Engineer: What is the target here, and what do we start from?

Analyst: The target is a TonB family protein from Gallaecimonas pentaromativorans, and the chain shown may be only one domain of it. The binder is a minibinder of 74 residues.

Target sequence: MSALLPLLFSINIYADVAVSYPQTANPAWVHDTTKMVPYPLEMAKSQITGCAVYQVDIDQDGNTTAVRLVSAAPKAAAFAAATKALKTWHWQPSSAASQAGSQWVRMDFCLSQTGNDAVKKQCAIQSQISCQAKG

Engineer: And this is the binder as it stands at the outset.

Starting design: SDADRQIKQVKELLKGLLAEAKEKGDKAKQKEIRRLQRELREAKRLNAEGSPEAIAEMERRMLEVKQGLWEALQ

Folding the sequences together gives this model.
Amino acid sequence: MSALLPLLFSINIYADVAVSYPQTANPAWVHDTTKMVPYPLEMAKSQITGCAVYQVDIDQDGNTTAVRLVSAAPKAAAFAAATKALKTWHWQPSSAASQAGSQWVRMDFCLSQTGNDAVKKQCAIQSQISCQAKG
Amino acid sequence: SDADRQIKQVKELLKGLLAEAKEKGDKAKQKEIRRLQRELREAKRLNAEGSPEAIAEMERRMLEVKQGLWEALQ
């Protein structure tokens, strides 16, 4: 019986998408943390991990009206599917005083072959590293 | 729970892969993806049951589902 599973790239896959708000401790608009953020299929197929920082425009109803990619690692082109998904987001106001405006949002995309704790740890570690391409 | 989050991620990825396989007319891949979806539904049921035996079986089934998912993503 052949044990070629390591040669076939993995036994398991665990995926996580983490959302954070760089440059502000109290964002006016937040993603609903009770909802899972789907890993984009095309990114999963290509095994793309990394991060993207966006500036998003959000109207008074919490709808995304514009998305601008500010930085990414490994590179901007890797996150086209994530950018498209972000354009459809509805945001929750963090307070009654929240107003339409622009906001920075960071997304971290992590995959692990080990376990759910490992993929969450990968995203926690990755989110603390500058989201900029090297070289 | 953590298991619920992973079940939801796997469910969404399998749904996307099934739609793609249908568009391409790939009957063999459709059959394999539907098998994985059935296994995922059983894992979800076992997770909701929650006994130690059910959780252990849920984990075994989730490993099989995730391996099949990985292969289908290639």

Where does it sit on the target?

Analyst: On a patch built from several pieces of the target: the loop and strand running from Ser10 to Val17, the loop from Met36 to Tyr39, the helix that follows it through Lys45, and a second helix around Asn116 to Lys120. The binder covers it with its first and third helices. In the first, Asp2 pairs with the target's Lys120, Arg5 with Asp16 and Glu20 with Lys45, while Leu13 and Leu17 pack on Leu41. In the third, Lys66, Leu69, Trp70 and Leu73 lie along Asn12, Ile13, Tyr14 and Lys45. Every structure and every verdict on binding here is computed; nothing has been measured.

Engineer: First variant: glutamate in place of Leu63 and valine in place of Trp70, both in the binder's third helix. Leu63 only grazes the target's Asn12 and Tyr14; Trp70 packs on Ile13 and Gln47. Keep or toss, binding-wise?

Analyst: Keep; binding is predicted to improve. Val70 now packs on the target's Ile11, and Glu63 has no steady contact. A small nonpolar side chain plausibly suits this nonpolar spot, but the two changes arrive together and can't be separated. Both enter the working design.

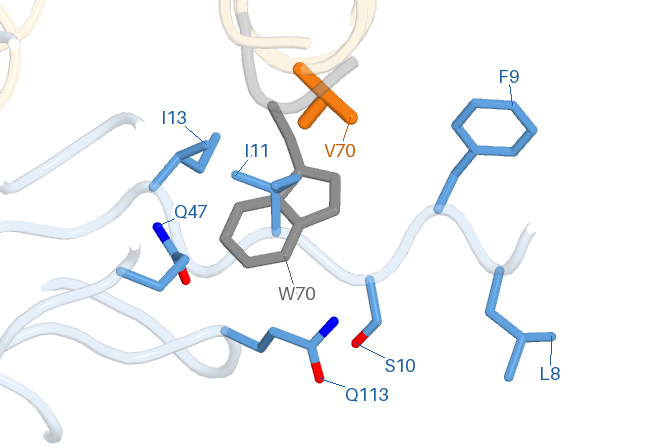
Valine in place of the binder's Trp70, with the old side chain gray, the new one orange and target residues including Ile11, Ile13 and Gln47 in blue. Only one of the repeated predictions is pictured each time, with dashes for its possible hydrogen bonds; the text follows the consensus of the predictions, so the two can differ.

Engineer: Next, isoleucine in place of Gln6 and tryptophan in place of Leu17, both in the first helix. Gln6 packs on the target's Tyr14 and its side chain hydrogen-bonds to the backbone of Ile13; Leu17 packs on Leu41. Is binding preserved?

Analyst: No, it's predicted to be greatly reduced. The binder no longer has a confidently predicted place on the target, so there are no new contacts to read. Isoleucine can't make glutamine's side-chain hydrogen bond, which may contribute, but the tryptophan could matter as much. The working design stays as it was.

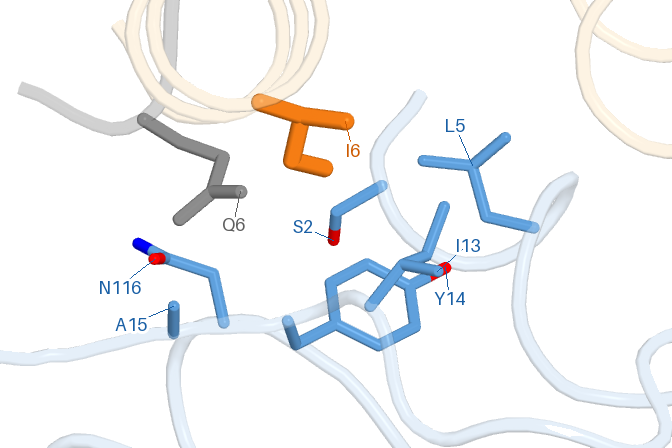
Isoleucine in place of the binder's Gln6, near the target's Ile13, Tyr14, Ala15 and Asn116.

Engineer: Methionine in place of Glu12, in the first helix. Glu12 packs on the target's Met36 and Pro38. Is it correct to say that this variant outperforms the working design in binding the target?

Analyst: Incorrect; the two are predicted to be about on par. Met12 keeps the packing on Pro38 and drops that on Met36. Glu12 has no charged partner on the target, so losing its charge probably costs little. The change is not carried forward.

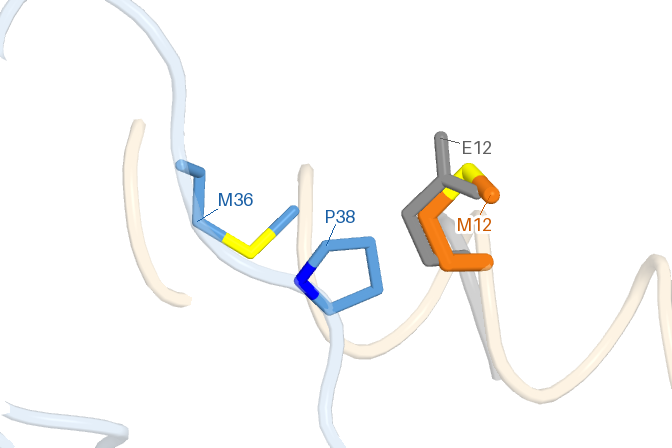
Methionine in place of the binder's Glu12, near the target's Met36 and Pro38.

Engineer: Isoleucine in place of Gln6 again, now with leucine in place of Lys8. Gln6 has the contacts just described, and Lys8 packs on the target's Met36. Keep or toss?

Analyst: Toss; binding is predicted to worsen. This time the pose holds. Ile6 packs on the target's Tyr14 and Asn116, and Leu8 still packs on Met36, but the hydrogen bond from position 6 is gone and Gln9 loses its packing on Pro38. The missing hydrogen bond is a likely part of the cost, though the pair isn't split. The working design is unchanged.

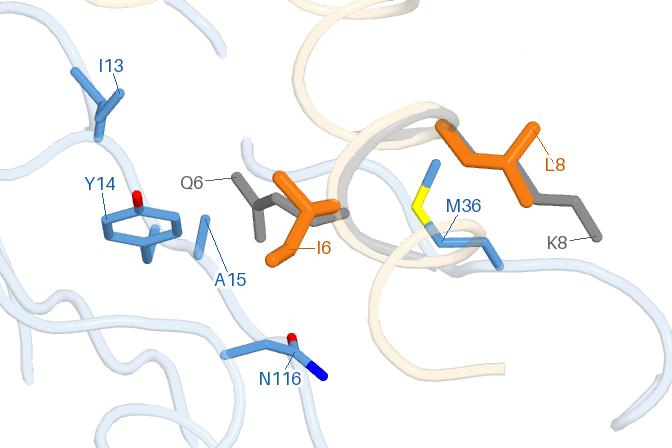
Isoleucine in place of Gln6 and leucine in place of Lys8 on the binder, near the target's Tyr14, Ala15, Met36 and Asn116.

Engineer: Four changes: methionine in place of Arg5, arginine in place of Leu17, glycine in place of Lys66 and glutamate in place of Gln74. Arg5 forms a salt bridge with the target's Asp16 and packs on Lys120. Leu17 packs on Leu41, Lys66 packs on Ile13 and Tyr14 and hydrogen-bonds to Tyr14, and Gln74 grazes Ile11. Is binding preserved?

Analyst: No, it's predicted to fall sharply, with no reliable placement of the binder. The set removes a positive charge facing Asp16 and puts another beside nonpolar Leu41, either of which could hurt. No single change can be blamed, and none is kept.

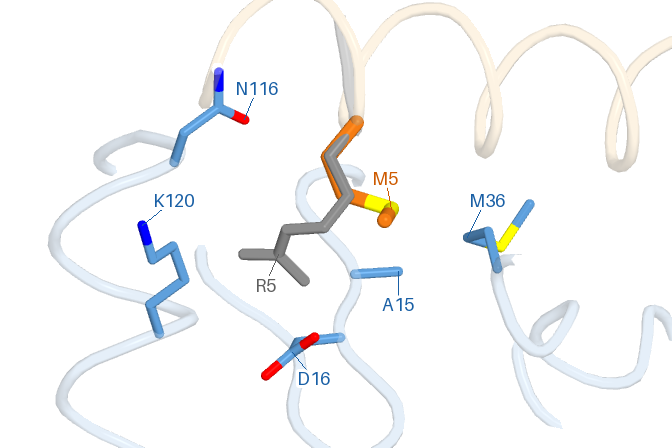
Methionine in place of the binder's Arg5, with the variant laid onto the earlier design's pose, near the target's Asp16, Met36, Asn116 and Lys120.

Engineer: Lysine in place of Arg5 and isoleucine in place of Leu73. Arg5 holds the target's Asp16 and packs on Lys120; Leu73, in the third helix, lightly touches Ile11, Ile13, Leu41 and Lys45. Does this variant outperform the working design?

Analyst: Incorrect to say so; it's predicted to be far weaker. Lys5 merely brushes the target's Met36, without the salt bridge to Asp16. Ile73 packs on Lys45, and Glu12 loses its packing on Pro38. The lost charge pairing is a reasonable suspect, but the share of each change is open. The working design stands.

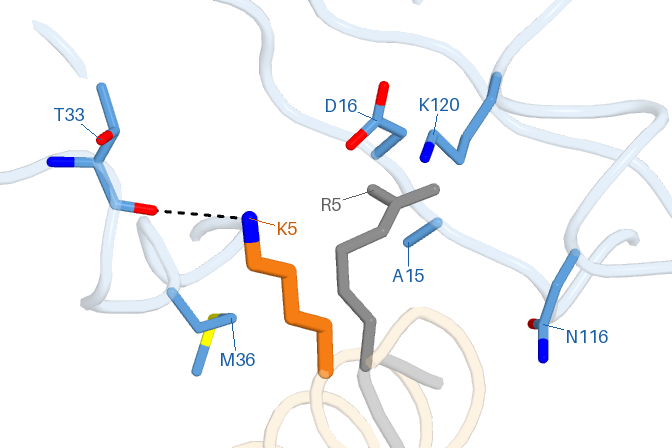
Lysine in place of the binder's Arg5, near the target's Asp16, Met36, Asn116 and Lys120.

Engineer: Then lysine in place of Arg5 alone, with the same old contacts to Asp16 and Lys120. Keep or toss?

Analyst: Toss; binding is predicted to worsen, though less than with isoleucine at position 73 as well. Lys5 again only skims the target's Met36, and Lys8 loses its packing there. Lysine carries the same charge but doesn't recover the salt bridge, which probably explains the loss. The comparison also suggests that isoleucine in place of Leu73 does harm of its own. Arg5 remains.

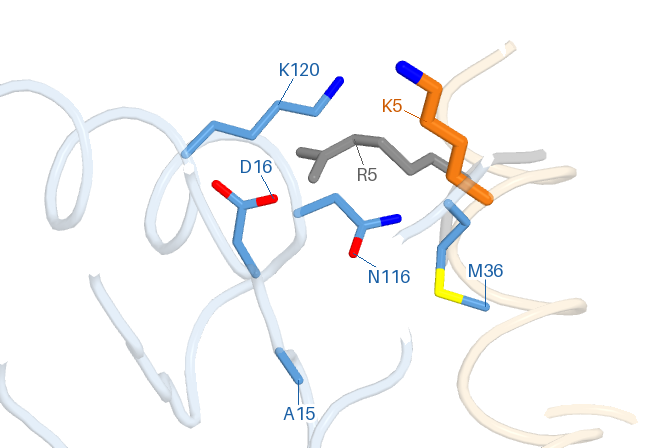
Lysine as the only change, in place of the binder's Arg5, near the target's Ala15, Asp16, Met36 and Lys120.

Engineer: Serine in place of Asp2, tyrosine in place of Arg5, glutamine in place of Leu13 and glutamine in place of Glu20. Asp2 bonds to the target's Asn116 and pairs with Lys120, despite Asp117 nearby. Arg5 pairs with Asp16, Leu13 packs on Leu41, and Glu20 pairs with Lys45, with Glu42 close by. Is binding preserved?

Analyst: No, the prediction is a large loss, and the binder's position becomes uncertain. Three charged side chains that pair with the target become neutral, and a nonpolar one becomes polar. Losing the charge pairs is the likeliest common thread, but the changes can't be ranked. All four are dropped.

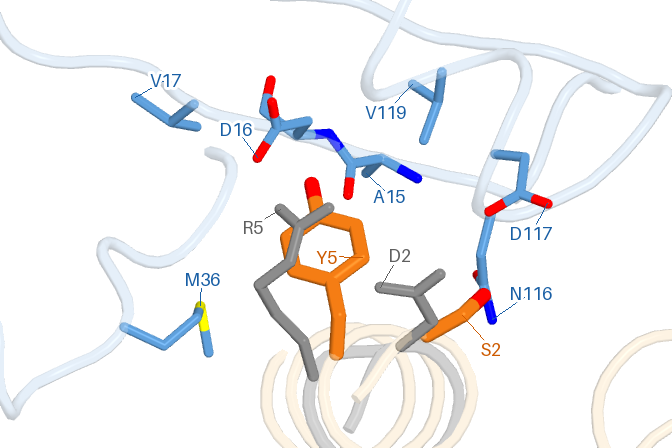
Tyrosine in place of Arg5 and serine in place of Asp2 on the binder, with the variant laid onto the earlier design's pose, near the target's Asp16, Asn116 and Asp117.

Engineer: Phenylalanine in place of Leu73, which lightly touches the target's Ile11, Ile13, Leu41 and Lys45. Is it correct that this variant outperforms the working design?

Analyst: Incorrect; it's predicted to underperform. Phe73 packs on the target's Ile11, Ile13, Ala44 and Lys45, which looks like firmer contact than leucine had. Lys8 loses its packing on Met36, at the far side of the interface. The contacts don't really explain the drop; the larger ring may simply fit less well. Leu73 stays.

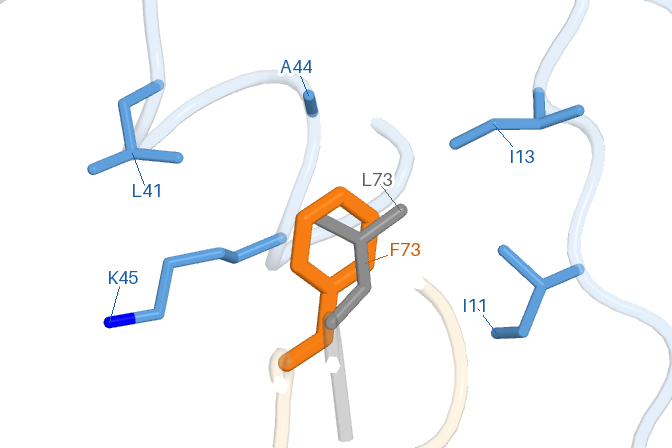
Phenylalanine in place of the binder's Leu73, near the target's Ile11, Ile13, Ala44 and Lys45.

Engineer: Lysine in place of Glu71, a third-helix residue with no steady contact to the target. Keep or toss?

Analyst: Either; binding is predicted to be essentially unaffected. Lys71 has no steady contact either. Even a reversed charge seems to matter little where the side chain doesn't meet the target. The working design keeps Glu71.

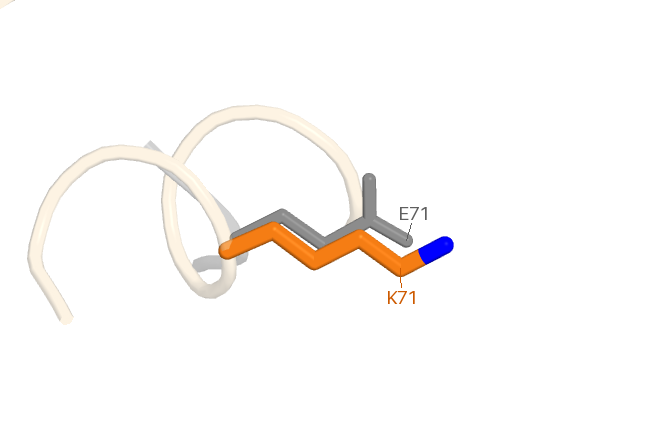
Lysine in place of the binder's Glu71, with no target residue close enough to be drawn.

Engineer: Tryptophan in place of Lys66, in the third helix. Lys66 packs on the target's Ile13 and Tyr14 and hydrogen-bonds to Tyr14. Is binding preserved?

Analyst: No, it's predicted to be much reduced. Trp66 still packs on Ile13 and Tyr14 but loses the hydrogen bond to Tyr14. Elsewhere, Leu69 gives up its packing on Ile13, and Asp2 its backbone hydrogen bond to Asn116. Trading a flexible, charged side chain for a bulky, mostly nonpolar one probably costs more than the retained packing is worth. Lys66 stays.

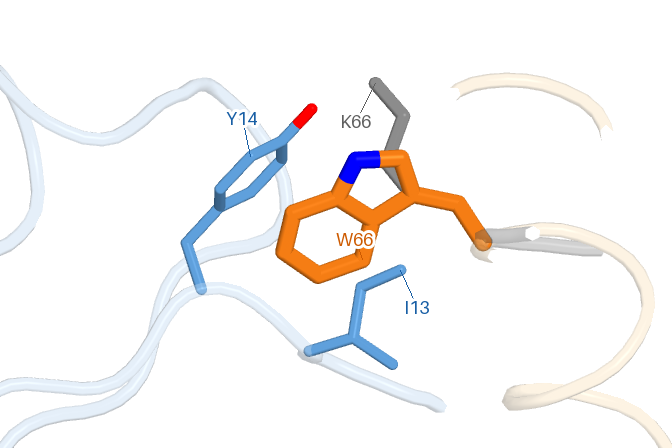
Tryptophan in place of the binder's Lys66, near the target's Ile13 and Tyr14.

Engineer: Alanine in place of Arg5 and leucine in place of Glu12. Arg5 pairs with the target's Asp16 and packs on Lys120; Glu12 packs on Met36 and Pro38. Does this variant outperform the working design?

Analyst: Incorrect; it's predicted to be far worse. Leu12 keeps both of its contacts, while Ala5 barely reaches the target's Met36 and Asn116. Asp2 loses its salt bridge with Lys120, Gln9 its packing on Pro38 and Leu13 its packing on Leu41. Alanine has no charge to offer Asp16, a likely contributor, though the two changes aren't separated. Neither is kept.

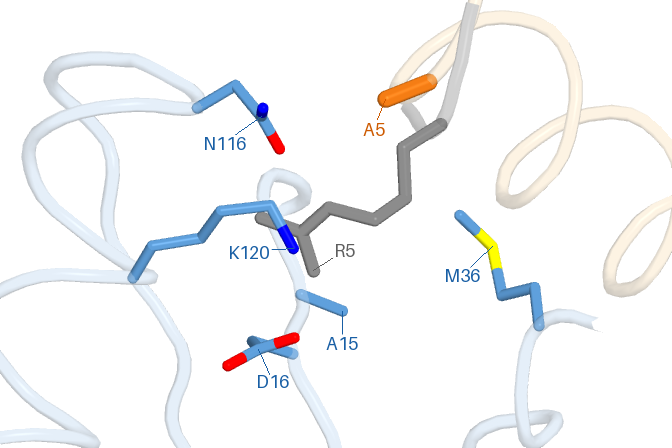
Alanine in place of the binder's Arg5, near the target's Asp16, Met36, Asn116 and Lys120.

Engineer: Arginine in place of Lys66, which packs on the target's Ile13 and Tyr14 and hydrogen-bonds to Tyr14. Keep or toss?

Analyst: Keep; binding is predicted to improve. Arg66 packs on the target's Asn12 and Tyr14 and retains the hydrogen bond to Tyr14. Asp2 loses its backbone hydrogen bond to Asn116, evidently a tolerable loss. Arginine keeps the positive charge and has a larger polar end, which may suit this partly polar spot better. It joins the working design.

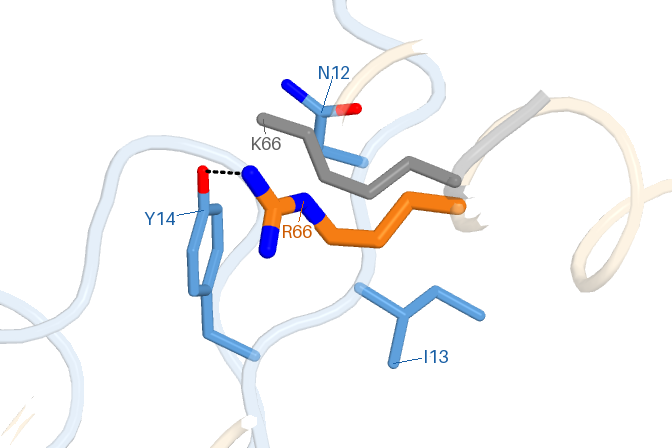
Arginine in place of the binder's Lys66, near the target's Asn12, Ile13 and Tyr14.

Engineer: Lysine in place of Gln6, phenylalanine in place of Leu17, arginine in place of Glu20 and aspartate in place of Arg66. Gln6 packs on the target's Tyr14 and Asn116 and hydrogen-bonds to the backbone of Ala15. Leu17 packs on Leu41, Glu20 pairs with Lys45, and Arg66 has the contacts just given. Is binding preserved?

Analyst: No, a large loss is predicted, and the model offers no dependable pose. Arginine at position 20 would set like charges against each other at Lys45, a plausible problem among several. The result belongs to the set of four, and the working design doesn't change.

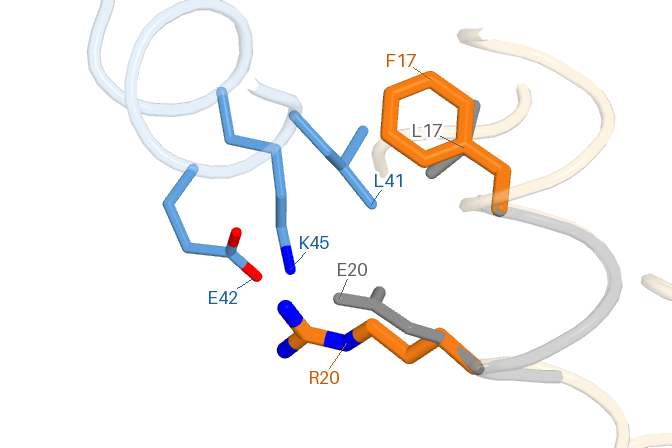
Arginine in place of Glu20 and phenylalanine in place of Leu17 on the binder, with the variant laid onto the earlier design's pose, near the target's Leu41, Glu42 and Lys45.

Engineer: Tyrosine in place of Lys8, tyrosine in place of Gly16, lysine in place of Gln67 and leucine in place of Ala72. Lys8 packs on the target's Met36, Gly16 just touches Leu41, and the other two have no steady contact. Is it correct that this variant outperforms the working design?

Analyst: Correct; it's predicted to bind better. Tyr8 packs on the target's Met36, Val37 and Pro38, and its side chain hydrogen-bonds to the backbone of Met36. Tyr16 packs on Leu41, Lys67 grazes Ile11, and Leu72 touches nothing steadily. Arg5 gains packing on Met36 and Leu13 on Ala44, while Gln9 loses Met36 and Val70 loses Ile11. The tyrosines, aromatic with a polar end, are the likelier source of the gain, but that is unproven. All four changes are carried forward.

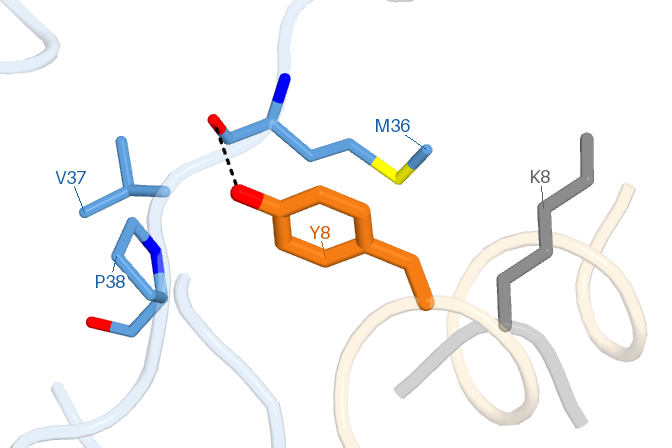
Tyrosine in place of the binder's Lys8, near the target's Met36, Val37 and Pro38.

Engineer: Alanine in place of Asp4, histidine in place of Tyr8, leucine in place of Val70 and tyrosine in place of Leu73. Asp4 grazes the target's Met36, and Tyr8 has the contacts just described. Val70 packs on Ser10, Asn12 and Ile13, and Leu73 on Ala44 and Lys45. Keep or toss?

Analyst: Toss; binding is predicted to worsen greatly, and the binder can't be placed with confidence. Three of the four positions pack firmly on the target, so disturbing them together is risky. Which change does the damage can't be told. The working design holds.

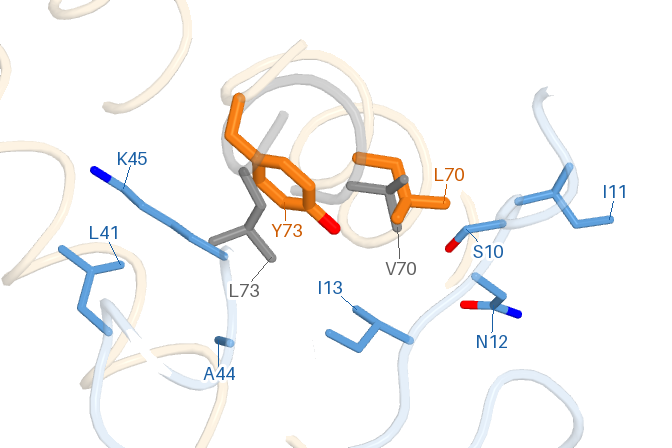
Tyrosine in place of Leu73 and leucine in place of Val70 on the binder, with the variant laid onto the earlier design's pose, near the target's Asn12, Ile13, Ala44 and Lys45.

Engineer: Lysine in place of Asp4, glutamine in place of Leu13, alanine in place of Tyr16 and arginine in place of Lys67. Asp4 grazes the target's Met36, Leu13 packs on Leu41 and Ala44, Tyr16 packs on Leu41, and Lys67 grazes Ile11. Is binding preserved?

Analyst: No, it's predicted to be far weaker. Gln13 only skims the target's Tyr39, Leu41 and Ala44. Ala16 still packs on Leu41, Lys4 grazes Met36, and Arg67 has no steady contact. Asp2 and Gln6 lose their hydrogen bonds to Asn116, Tyr8 loses Val37, and Arg5 sits near the like-charged Lys120. Polar glutamine probably suits nonpolar Leu41 poorly, but the four changes aren't separated. None is kept.

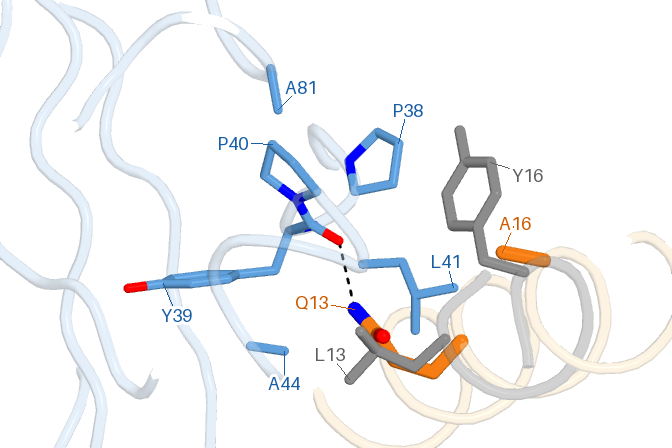
Glutamine in place of Leu13 and alanine in place of Tyr16 on the binder, near the target's Tyr39, Leu41 and Ala44.

Engineer: Methionine in place of Gln9, in the first helix. Gln9 packs on the target's Ala15, and its side chain hydrogen-bonds to the backbone of Val37 and Tyr39. Does this variant outperform the working design?

Analyst: Incorrect; it's predicted to underperform by a wide margin. Met9 packs on the target's Asp16, Val17 and Pro38, but both hydrogen bonds disappear, and Tyr8 loses its packing on Val37. Methionine's side chain can't replace those bonds, the likely reason extra packing doesn't rescue it. Gln9 stays.

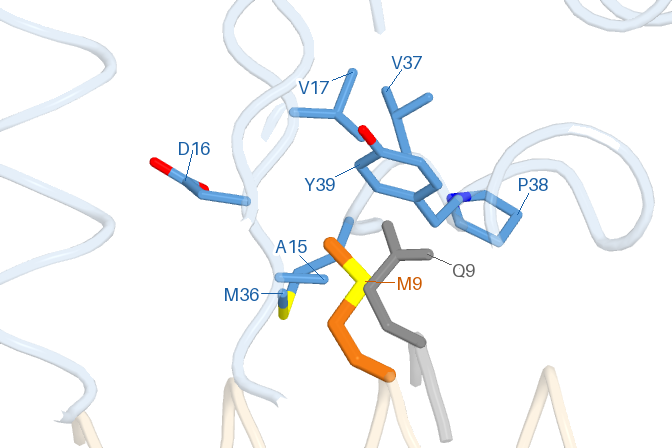
Methionine in place of the binder's Gln9, near the target's Asp16, Val17, Val37, Pro38 and Tyr39.

Engineer: Lysine in place of Glu20, which forms a salt bridge with the target's Lys45 while sitting near Glu42. Keep or toss?

Analyst: Toss; binding is predicted to worsen greatly. Lys20 barely touches the target's Leu41 and Glu42. Tyr8 loses its packing on Val37, and Leu73 its packing on Ala44. A positive side chain can't pair with Lys45, and its nearness to Glu42 evidently doesn't compensate. Glu20 stays.

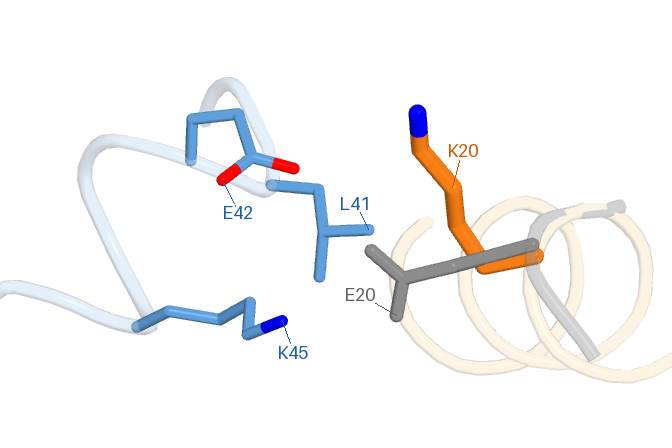
Lysine in place of the binder's Glu20, near the target's Leu41, Glu42 and Lys45.

Engineer: So which design is the overall best?

Analyst: The one carrying tyrosine at 8 and 16, glutamate at 63, arginine at 66, lysine at 67, valine at 70 and leucine at 72. It is predicted to bind far better than the starting design.

Final design: SDADRQIYQVKELLKYLLAEAKEKGDKAKQKEIRRLQRELREAKRLNAEGSPEAIAEMERRMEEVRKGLVELLQ

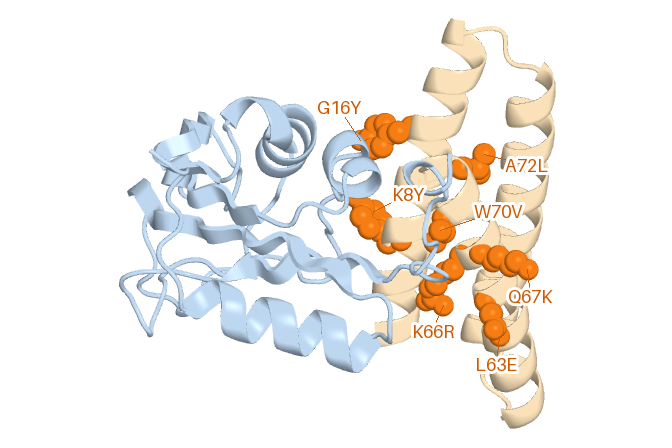
The whole final complex, with the target pale blue, the binder pale orange and the side chains that differ from the start as orange spheres.

Engineer: What does this target want from a binder?

Analyst: The predictions favor a first helix whose polar side chains are matched to particular partners. Position 20 wants a negative charge for the target's Lys45, and position 5 wants arginine for Asp16; even lysine is predicted to be weaker there. Position 9 wants glutamine, whose side chain reaches the backbone of Val37 and Tyr39. Glutamine also looks right at position 6, and leucine at 13 and 17 against Leu41, though those were only ever changed in company. Tyrosine at 8 and 16 is promising beside Met36 to Pro38 and Leu41, with the same doubt.

On the third helix, position 66 favors arginine over lysine, and tryptophan is a poor choice. Position 73 favors leucine over phenylalanine and probably over isoleucine. Valine at 70 came with a gain, but not alone.

What to avoid is a positive charge facing Lys45, or giving up a matched hydrogen bond or salt bridge for more packing: methionine at 9 and phenylalanine at 73 both touch plenty and are still predicted to be worse. Positions 12 and 71 look more forgiving, since methionine at 12 and lysine at 71 each leave predicted binding about the same.